The target is an acyltransferase from Clostridium fessum, possibly a single domain of it.

Target sequence: MKILKFAKSFCATLFLKIRYGGACKIPWINSLKGHIDISIGKNAILTVMQYLISNGELHIRVSDNARISIGKNVFFNHNCSLTAKETIAIGDNVVIANNVVIVDHDHRFCSTGVTNGYTVAPVCIKENVWIGANSVILKGVTIGEGTVIAAGSIVNKSIPARELWGGVPAKCIKRL

Starting binder sequence: SEEMEKLLEEFNEEMEKEFKEIMKAVRRGKNEGGSSRVYLLALFAFFFFFFRSYREYLKAEEN

Folding the sequences together gives this model.
């Protein structure tokens, strides 16, 4: 039933506005299905433009002093995860398929294992990008407008506009 | 369309203004010990914002 689906999305939206106030700048009308897990730290900001669309199991963590911005008409399929320690920016009309992970940081490590602290570098996904299922976007990556990332890719370096990239690590397959 | 985007931006700005004023009123009422009336205000506000949002959602779907 249309009104019940809207009510669920409206309540998820309202909860965030009440819980986070000015730290969560989201529109009133969104399409939020399933479980929406958003946490915003101290002096952190989440900004979302009209509309946010999620099929569910969307996980967004904006760490202390970090920011995430999401442009107009961005779509998340199931089980997507965004974790920012500094900045993640997503442009307009970006389509993100199932099980995509986007991080702007990495744990530091040495020969004996993981150590304290993080290396951080901002992530920027330009407008009209399509990210295929089960892909990972790593710190410091800028993906140019209109680019397509094939499913199952690990993107560890910036990509120009309007190209198709894929693989582990992702490489250019062709120009679009 | 650009017209629909402008209308939605205006809708969101108006809703945000009204929501902030309602939240101030709710918080003030709780501090002054009027809990029953505060919950009634919150309930009315919820349905007021809900149906305004639903009506705007339906307009956006039609276009």
């Amino acid at each position: 039933m249309k009104i019940l689906k809207f009510a669920k999305s409206f309540c998820a939206t309202l909860f965030l506005k009440i819980r986070y106030g000015g730290a969560c700048k989201i529109p009133w009308i969104n399409s939020l299905k399933g479980h929406i897990d958003i946490s915003i730290g101290k002096n952190a900001i989440l900004t979302v433009m009209q509309y946010l669309i999620s099929n569910g199991e969307l996980h967004i963590r904006v760490s202390d002093n970090a920011r995430i911005s999401i442009g107009k008409n961005v779509f998340f399929n199931h089980n997507c995860s965004l974790t920012a320690k500094e900045t993640i920016a997503i442009g307009d009309n970006v389509v993100i398929a199932n099980n995509v992970v986007i991080v702007d940081h990495d744990h530091r490590f040495c020969s004996t294992g993981v150590t304290n602290g993080y290396t951080v570098a901002p992530v920027c996904i330009k407008e009209n990008v399509w990210i295929g299922a089960n892909s990972v976007i790593l710190k410091g990556v800028t993906i140019g407008e209109g680019t397509v990332i094939a499913a199952g890719s690990i993107v560890n370096k910036s990509i120009p506009a309007r190209e198709l990239w894929g693989g582990v690590p992702a490489k250019c397959i062709k120009r679009l | 369309s650009e017209e629909m985007e402008k209308l939605l931006e205006e809708f969101n700005e108006e809703m945000e203004k009204e929501f902030k004023e309602i939240m101030k009123a709710v918080r003030r009422g709780k501090n002054e010990g009027g809990s029953s009336r505060v919950y009634l205000l919150a309930l009315f506000a919820f349905f007021f914002f809900f149906f305004r949002s639903y009506r705007e959602y339906l307009k956006a779907e039609e276009n």

None of these binders has been made or tested, and all structures and binding effects are computed predictions.

## Design 1: Ser53Ala

Binder Ser53, in helix 2, packs against target Phe6 and Phe10. With Ser53Ala, predicted affinity decreases relative to the reference (the best design so far, here the starting binder), so the substitution is dropped. Alanine touches both rings too, so the contacts do not explain the loss.

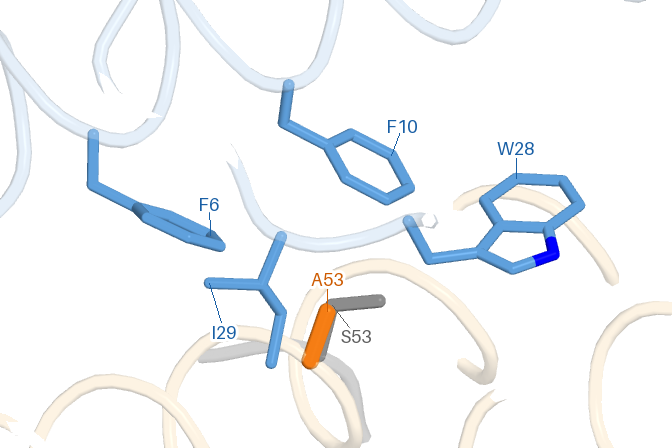
Ser53Ala near target Phe6, Phe10, Trp28 and Ile29, with the old side chain gray, the new one orange and target residues blue. In every panel, a dashed line is a polar contact in that particular model; the text goes by what most predictions agree on, which may be fewer bonds.

## Design 2: Glu56Asp

Binder Glu56, in helix 2, rests against target Ile29. After Glu56Asp, the modelled interface is plausibly much less stable. Aspartate only grazes Ile29, probably because it offers less aliphatic surface. The binder also loses Glu5's salt bridge to target Lys72 and Tyr57's contact with target Lys2.

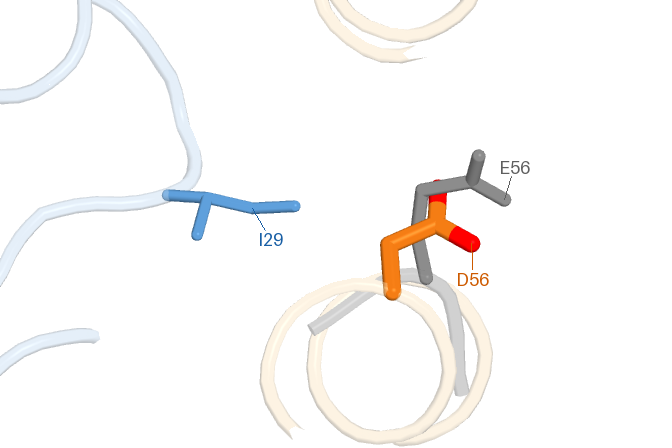
Glu56Asp beside target Ile29.

## Design 3: Asn12Ser

Binder Asn12, in helix 1, contacts target Pro27 and hydrogen-bonds to the Trp28 backbone. Asn12Ser is predicted to be strongly affinity-lowering. Serine keeps the hydrogen bond but appears too short to reach Pro27. Binder Glu5 also trades its salt bridge with target Lys72 for a hydrogen bond to Asn73.

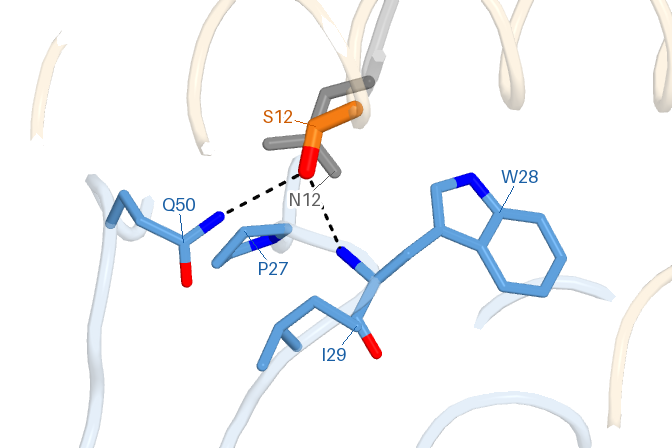
Asn12Ser with target Pro27, Trp28, Ile29 and Gln50.

## Design 4: Asn12Phe

Asn12Phe puts an aromatic ring in place of the same binder amide, beside target Pro27 and Trp28. Predicted affinity falls far below that of the reference. No reliable binding pose emerges. Phenylalanine cannot form the side-chain hydrogen bond and may crowd the target loop.

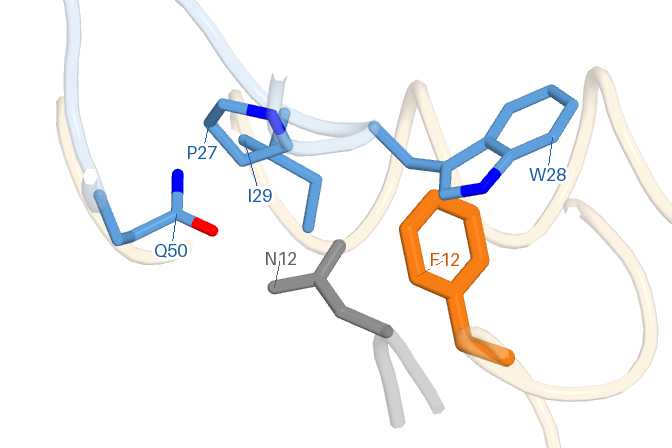
Asn12Phe laid onto the earlier pose, with target Pro27, Trp28, Ile29 and Gln50.

## Design 5: Phe19Gln

Binder Phe19, in helix 1, sits against target Leu14, Lys17, Ile18 and Trp28. The computed interface after Phe19Gln is plausibly far less stable. The binder can no longer be placed with confidence, which suggests that a polar amide cannot replace the ring in this largely hydrophobic patch.

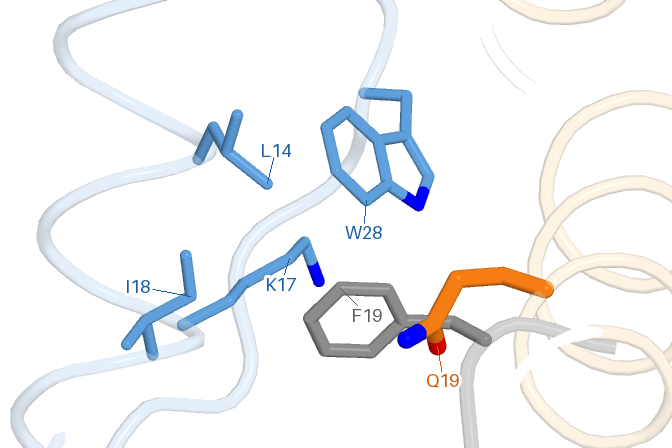
Phe19Gln among target Leu14, Lys17, Ile18 and Trp28.

## Design 6: Leu58Asp

Binder Leu58, in helix 2, only brushes target Lys2. Leu58Asp is predicted to be affinity-lowering. Aspartate does form a salt bridge with Lys2, so the contacts alone do not account for the result. Its low helix propensity may outweigh the benefit of a peripheral ion pair.

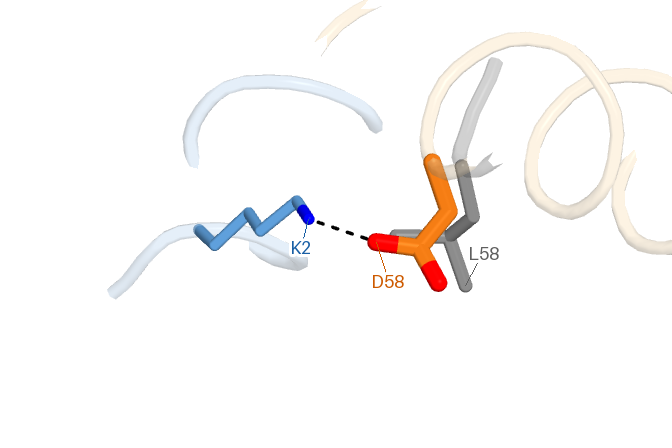
Leu58Asp beside target Lys2.

## Design 7: Tyr57Phe

Binder Tyr57, in helix 2, packs against target Lys2, Phe6 and Ile29. With Tyr57Phe, predicted affinity roughly matches that of the reference, which keeps its tyrosine. Phenylalanine makes the same contacts, suggesting that the hydroxyl contributes little.

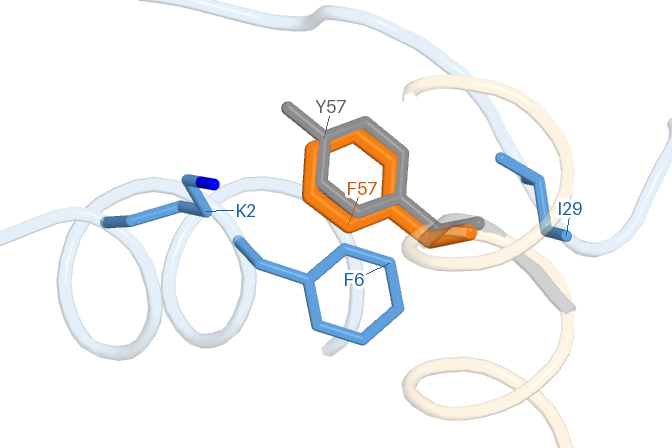
Tyr57Phe with target Lys2, Phe6 and Ile29.

## Design 8: Tyr54Ile

Binder Tyr54, in helix 2, lies against target Ile3 and Phe6. Tyr54Ile leaves the modelled interface plausibly less stable. Isoleucine retains both partners, but binder Phe50 loses touch with target Ile3. The larger ring may help seat this part of the helix.

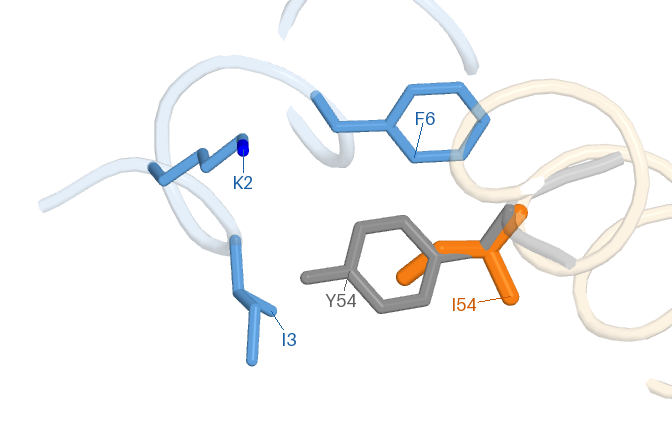
Tyr54Ile with target Lys2, Ile3 and Phe6.

## Design 9: Leu8Val, Glu56Tyr, Tyr57Glu

In the reference, binder Leu8 (helix 1) contacts target Tyr51, Glu56 contacts Ile29, and Tyr57 contacts Lys2, Phe6 and Ile29. Together, Leu8Val, Glu56Tyr and Tyr57Glu are predicted to be strongly affinity-lowering. Val8 touches target Gln50 instead, Tyr56 keeps Ile29, and Glu57 retains only Phe6. Binder Phe50 also loses target Ile3. Removing the ring at 57 is a plausible cause, but its effect is not isolated.

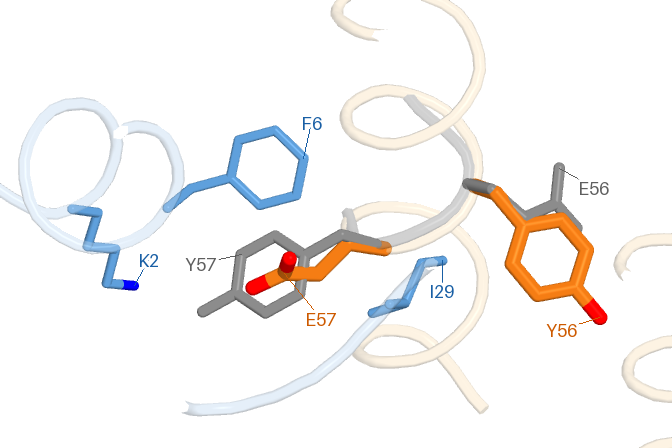
Tyr57Glu and Glu56Tyr with target Lys2, Phe6 and Ile29.

## Design 10: Phe11Ile, Phe46Gln, Ala60His

Binder Phe11 (helix 1) meets target Ile29, while in helix 2, Phe46 covers target Phe10, Cys11 and Leu14 and Ala60 grazes Tyr51. With Phe11Ile, Phe46Gln and Ala60His, predicted affinity drops steeply. The bound arrangement becomes uncertain. A polar residue at 46 probably suits its nonpolar surroundings poorly, although any of the substitutions could contribute.

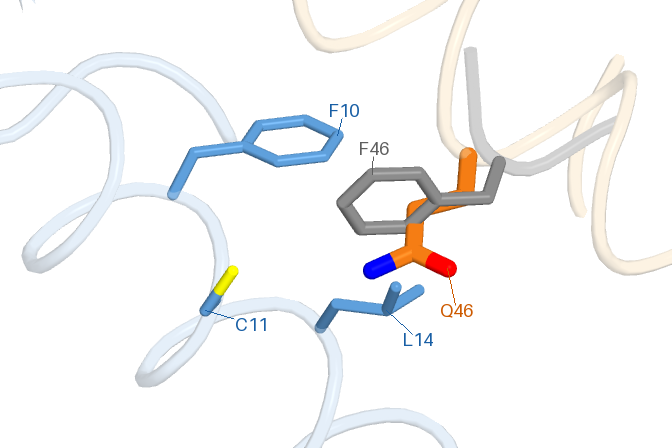
Phe46Gln with target Phe10, Cys11 and Leu14.

## Design 11: Glu16Asp

Binder Glu16, in helix 1, forms a salt bridge with target Lys17 and a hydrogen bond with Trp28. After Glu16Asp, the modelled interface is plausibly more stable, and this design becomes the reference. Aspartate preserves both interactions, so the gain has no obvious source among the contacts. A shorter side chain may give up less flexibility in making them.

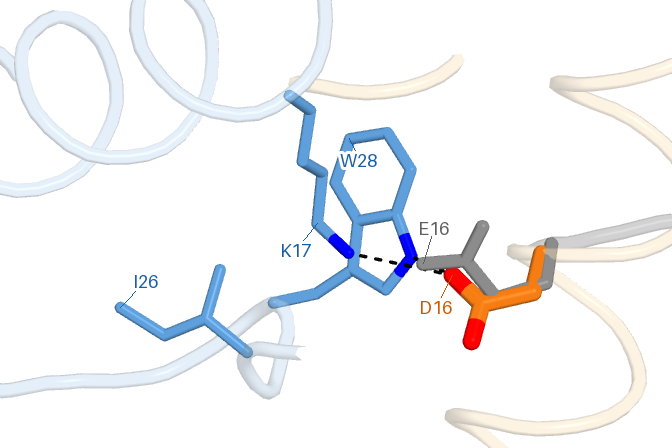
Glu16Asp with target Lys17, Ile26 and Trp28.

## Design 12: Phe11Met, Phe50Leu, Ala60Tyr

In the reference, now carrying Asp16, binder Phe11 contacts target Ile29 and Ala60 brushes Tyr51, while Phe50 (helix 2) spans target Ile3, Phe6, Ala7 and Phe10. The combination of Phe11Met, Phe50Leu and Ala60Tyr is predicted to be strongly affinity-lowering. Tyr60 packs against Tyr51, but Met11 scarcely reaches Ile29 and Leu50 loses Ile3 and Ala7. Binder Phe19 also loses target Lys17, and binder Phe46 loses target Phe10 and Cys11. Removing both phenylalanine rings may loosen the central packing.

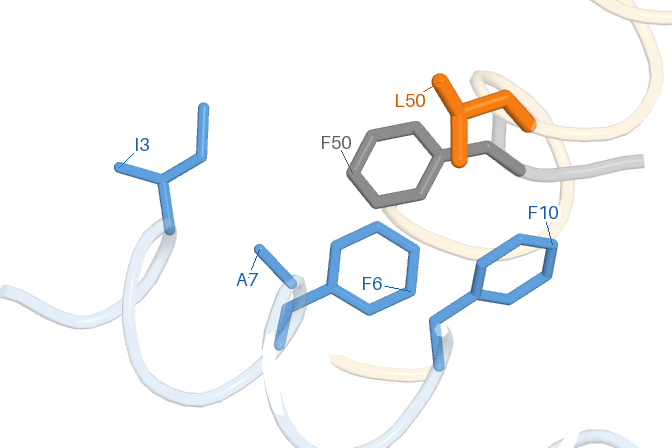
Phe50Leu with target Ile3, Phe6, Ala7 and Phe10.

## Design 13: Phe50Val, Tyr54Asp, Tyr57Trp

Binder Phe50, Tyr54 and Tyr57 line one face of helix 2, and all touch target Phe6, among other residues. With Phe50Val, Tyr54Asp and Tyr57Trp, predicted affinity is far below that of the reference. No dependable pose is found. Shrinking one ring, replacing another with a charge and enlarging the third probably spoils the fit, but their effects cannot be separated.

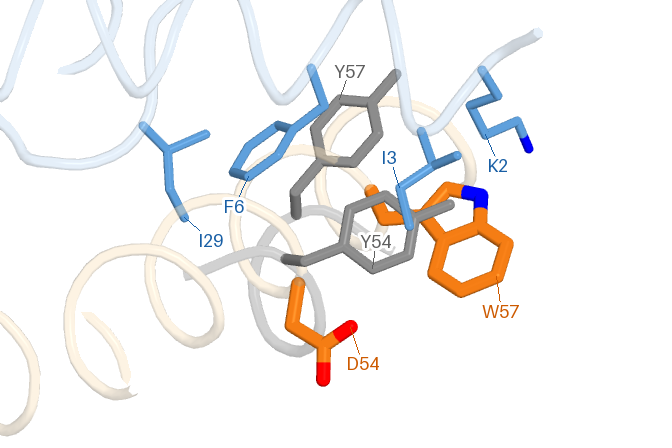
Tyr57Trp and Tyr54Asp laid onto the earlier pose, with target Lys2, Ile3, Phe6 and Ile29.

## Design 14: Phe49Trp, Ser53Thr, Ala60Gly

Along helix 2, binder Phe49 contacts target Phe10 and Trp28, Ser53 contacts Phe6 and Phe10, and Ala60 lightly touches Tyr51. After Phe49Trp, Ser53Thr and Ala60Gly, the computed interface is plausibly much less stable. None of the new residues holds a consistent target contact, and binder Phe46 and Phe50 lose target Cys11 and Ile3, respectively. Added bulk at 49 and 53 may displace the helix, and glycine may weaken it.

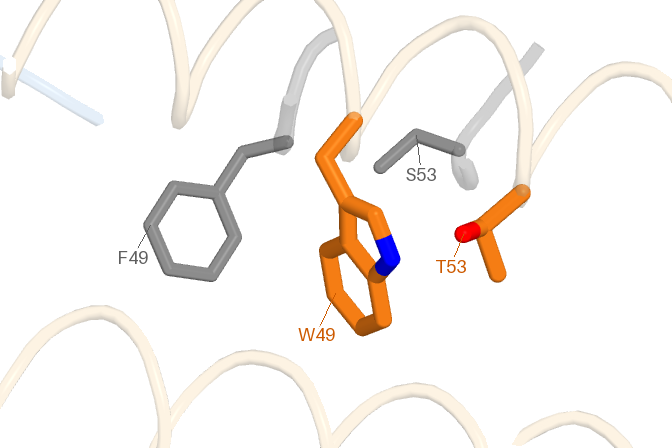
Ser53Thr and Phe49Trp, with the old binder laid onto the new pose and no target residue near enough to draw.

## Design 15: Phe50Ile

Phe50Ile alone replaces the binder ring that spans target Ile3, Phe6, Ala7 and Phe10. It is predicted to be strongly affinity-lowering. Isoleucine keeps only Phe6 and Phe10, and binder Phe19 and Phe46 lose the same contacts as in design 12. Gains at the edge, including binder Glu56 against target Ile29 and binder Leu58 against target Lys2, do not compensate. Hydrophobicity without the ring's reach appears insufficient here.

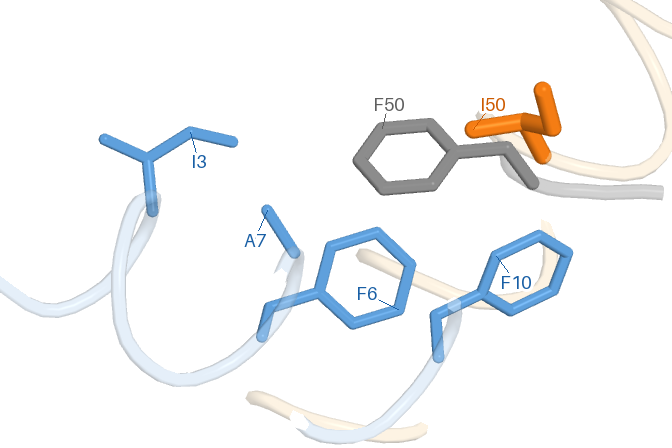
Phe50Ile with target Ile3, Phe6, Ala7 and Phe10.

## Design 16: Glu61Pro

Binder Glu61, near the end of helix 2, forms a salt bridge with target Lys2. With Glu61Pro, predicted affinity is about level with the reference, which stays unchanged. Proline makes no lasting target contact, while binder Glu56 gains packing against target Ile29. The salt bridge seems dispensable, and proline is probably tolerated because so little of the chain follows it.

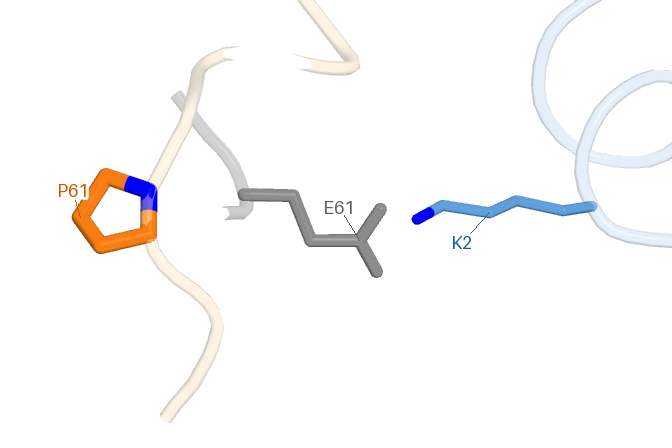
Glu61Pro near target Lys2.

## Design 17: Met15Gln, Glu56Met, Ala60Lys

Binder Met15, in helix 1, packs against target Trp28, while Glu56 and Ala60 only skim target Ile29 and Tyr51 in the current reference. After Met15Gln, Glu56Met and Ala60Lys, the modelled interface is plausibly more stable, and all three are carried forward. Gln15 keeps Trp28, Met56 packs against Ile29, and Lys60 reaches Tyr51. Binder Phe11 gains target Trp28 as binder Phe49 loses it, and binder Glu61 loses its salt bridge. Better coverage of the target loops may explain the gain, but no single substitution can be credited.

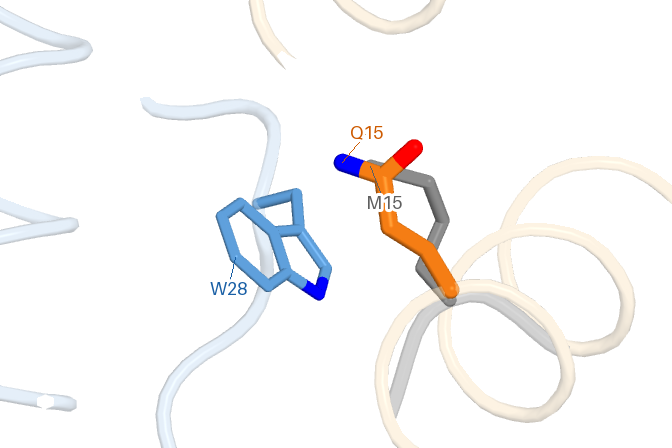
Met15Gln beside target Trp28.

## Final design

The best design is design 17, which carries Met15Gln, Glu16Asp, Glu56Met and Ala60Lys. It has a confidently modelled interface and is predicted to bind better than the starting binder.

Final binder sequence: SEEMEKLLEEFNEEQDKEFKEIMKAVRRGKNEGGSSRVYLLALFAFFFFFFRSYRMYLKKEEN

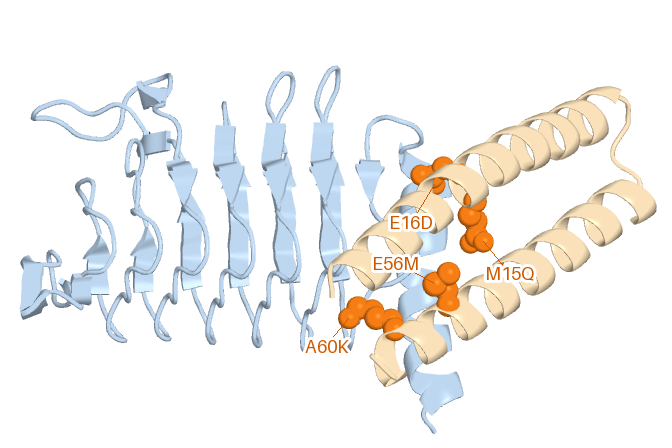
The final complex, with the target pale blue, the binder pale orange and the side chains that differ from the start as orange spheres.

## What the predictions favor

The predictions favor aromatic binder residues against the hydrophobic face of the target's N-terminal helical region. Phe19 and Phe50 have the strongest support, and tyrosine is preferred to isoleucine at 54. Position 57 accepts tyrosine or phenylalanine. Phe11 and Phe46 also contribute contacts, although they are only varied in combination.

Around target Trp28, the predictions favor polar binder residues of the right length: asparagine at 12 for the backbone hydrogen bond, and aspartate at 16, which also pairs with target Lys17. Serine is preferred to alanine at binder position 53. Methionine at 56 and lysine at 60, facing target Ile29 and Tyr51, are favored as a set with glutamine at 15.

Changes to avoid include aliphatic replacements for Phe50, glutamine at 19, serine or phenylalanine at 12, and aspartate at 56 or 58. Salt bridges to target Lys2 appear to offer little predicted benefit compared with preserving the aromatic packing.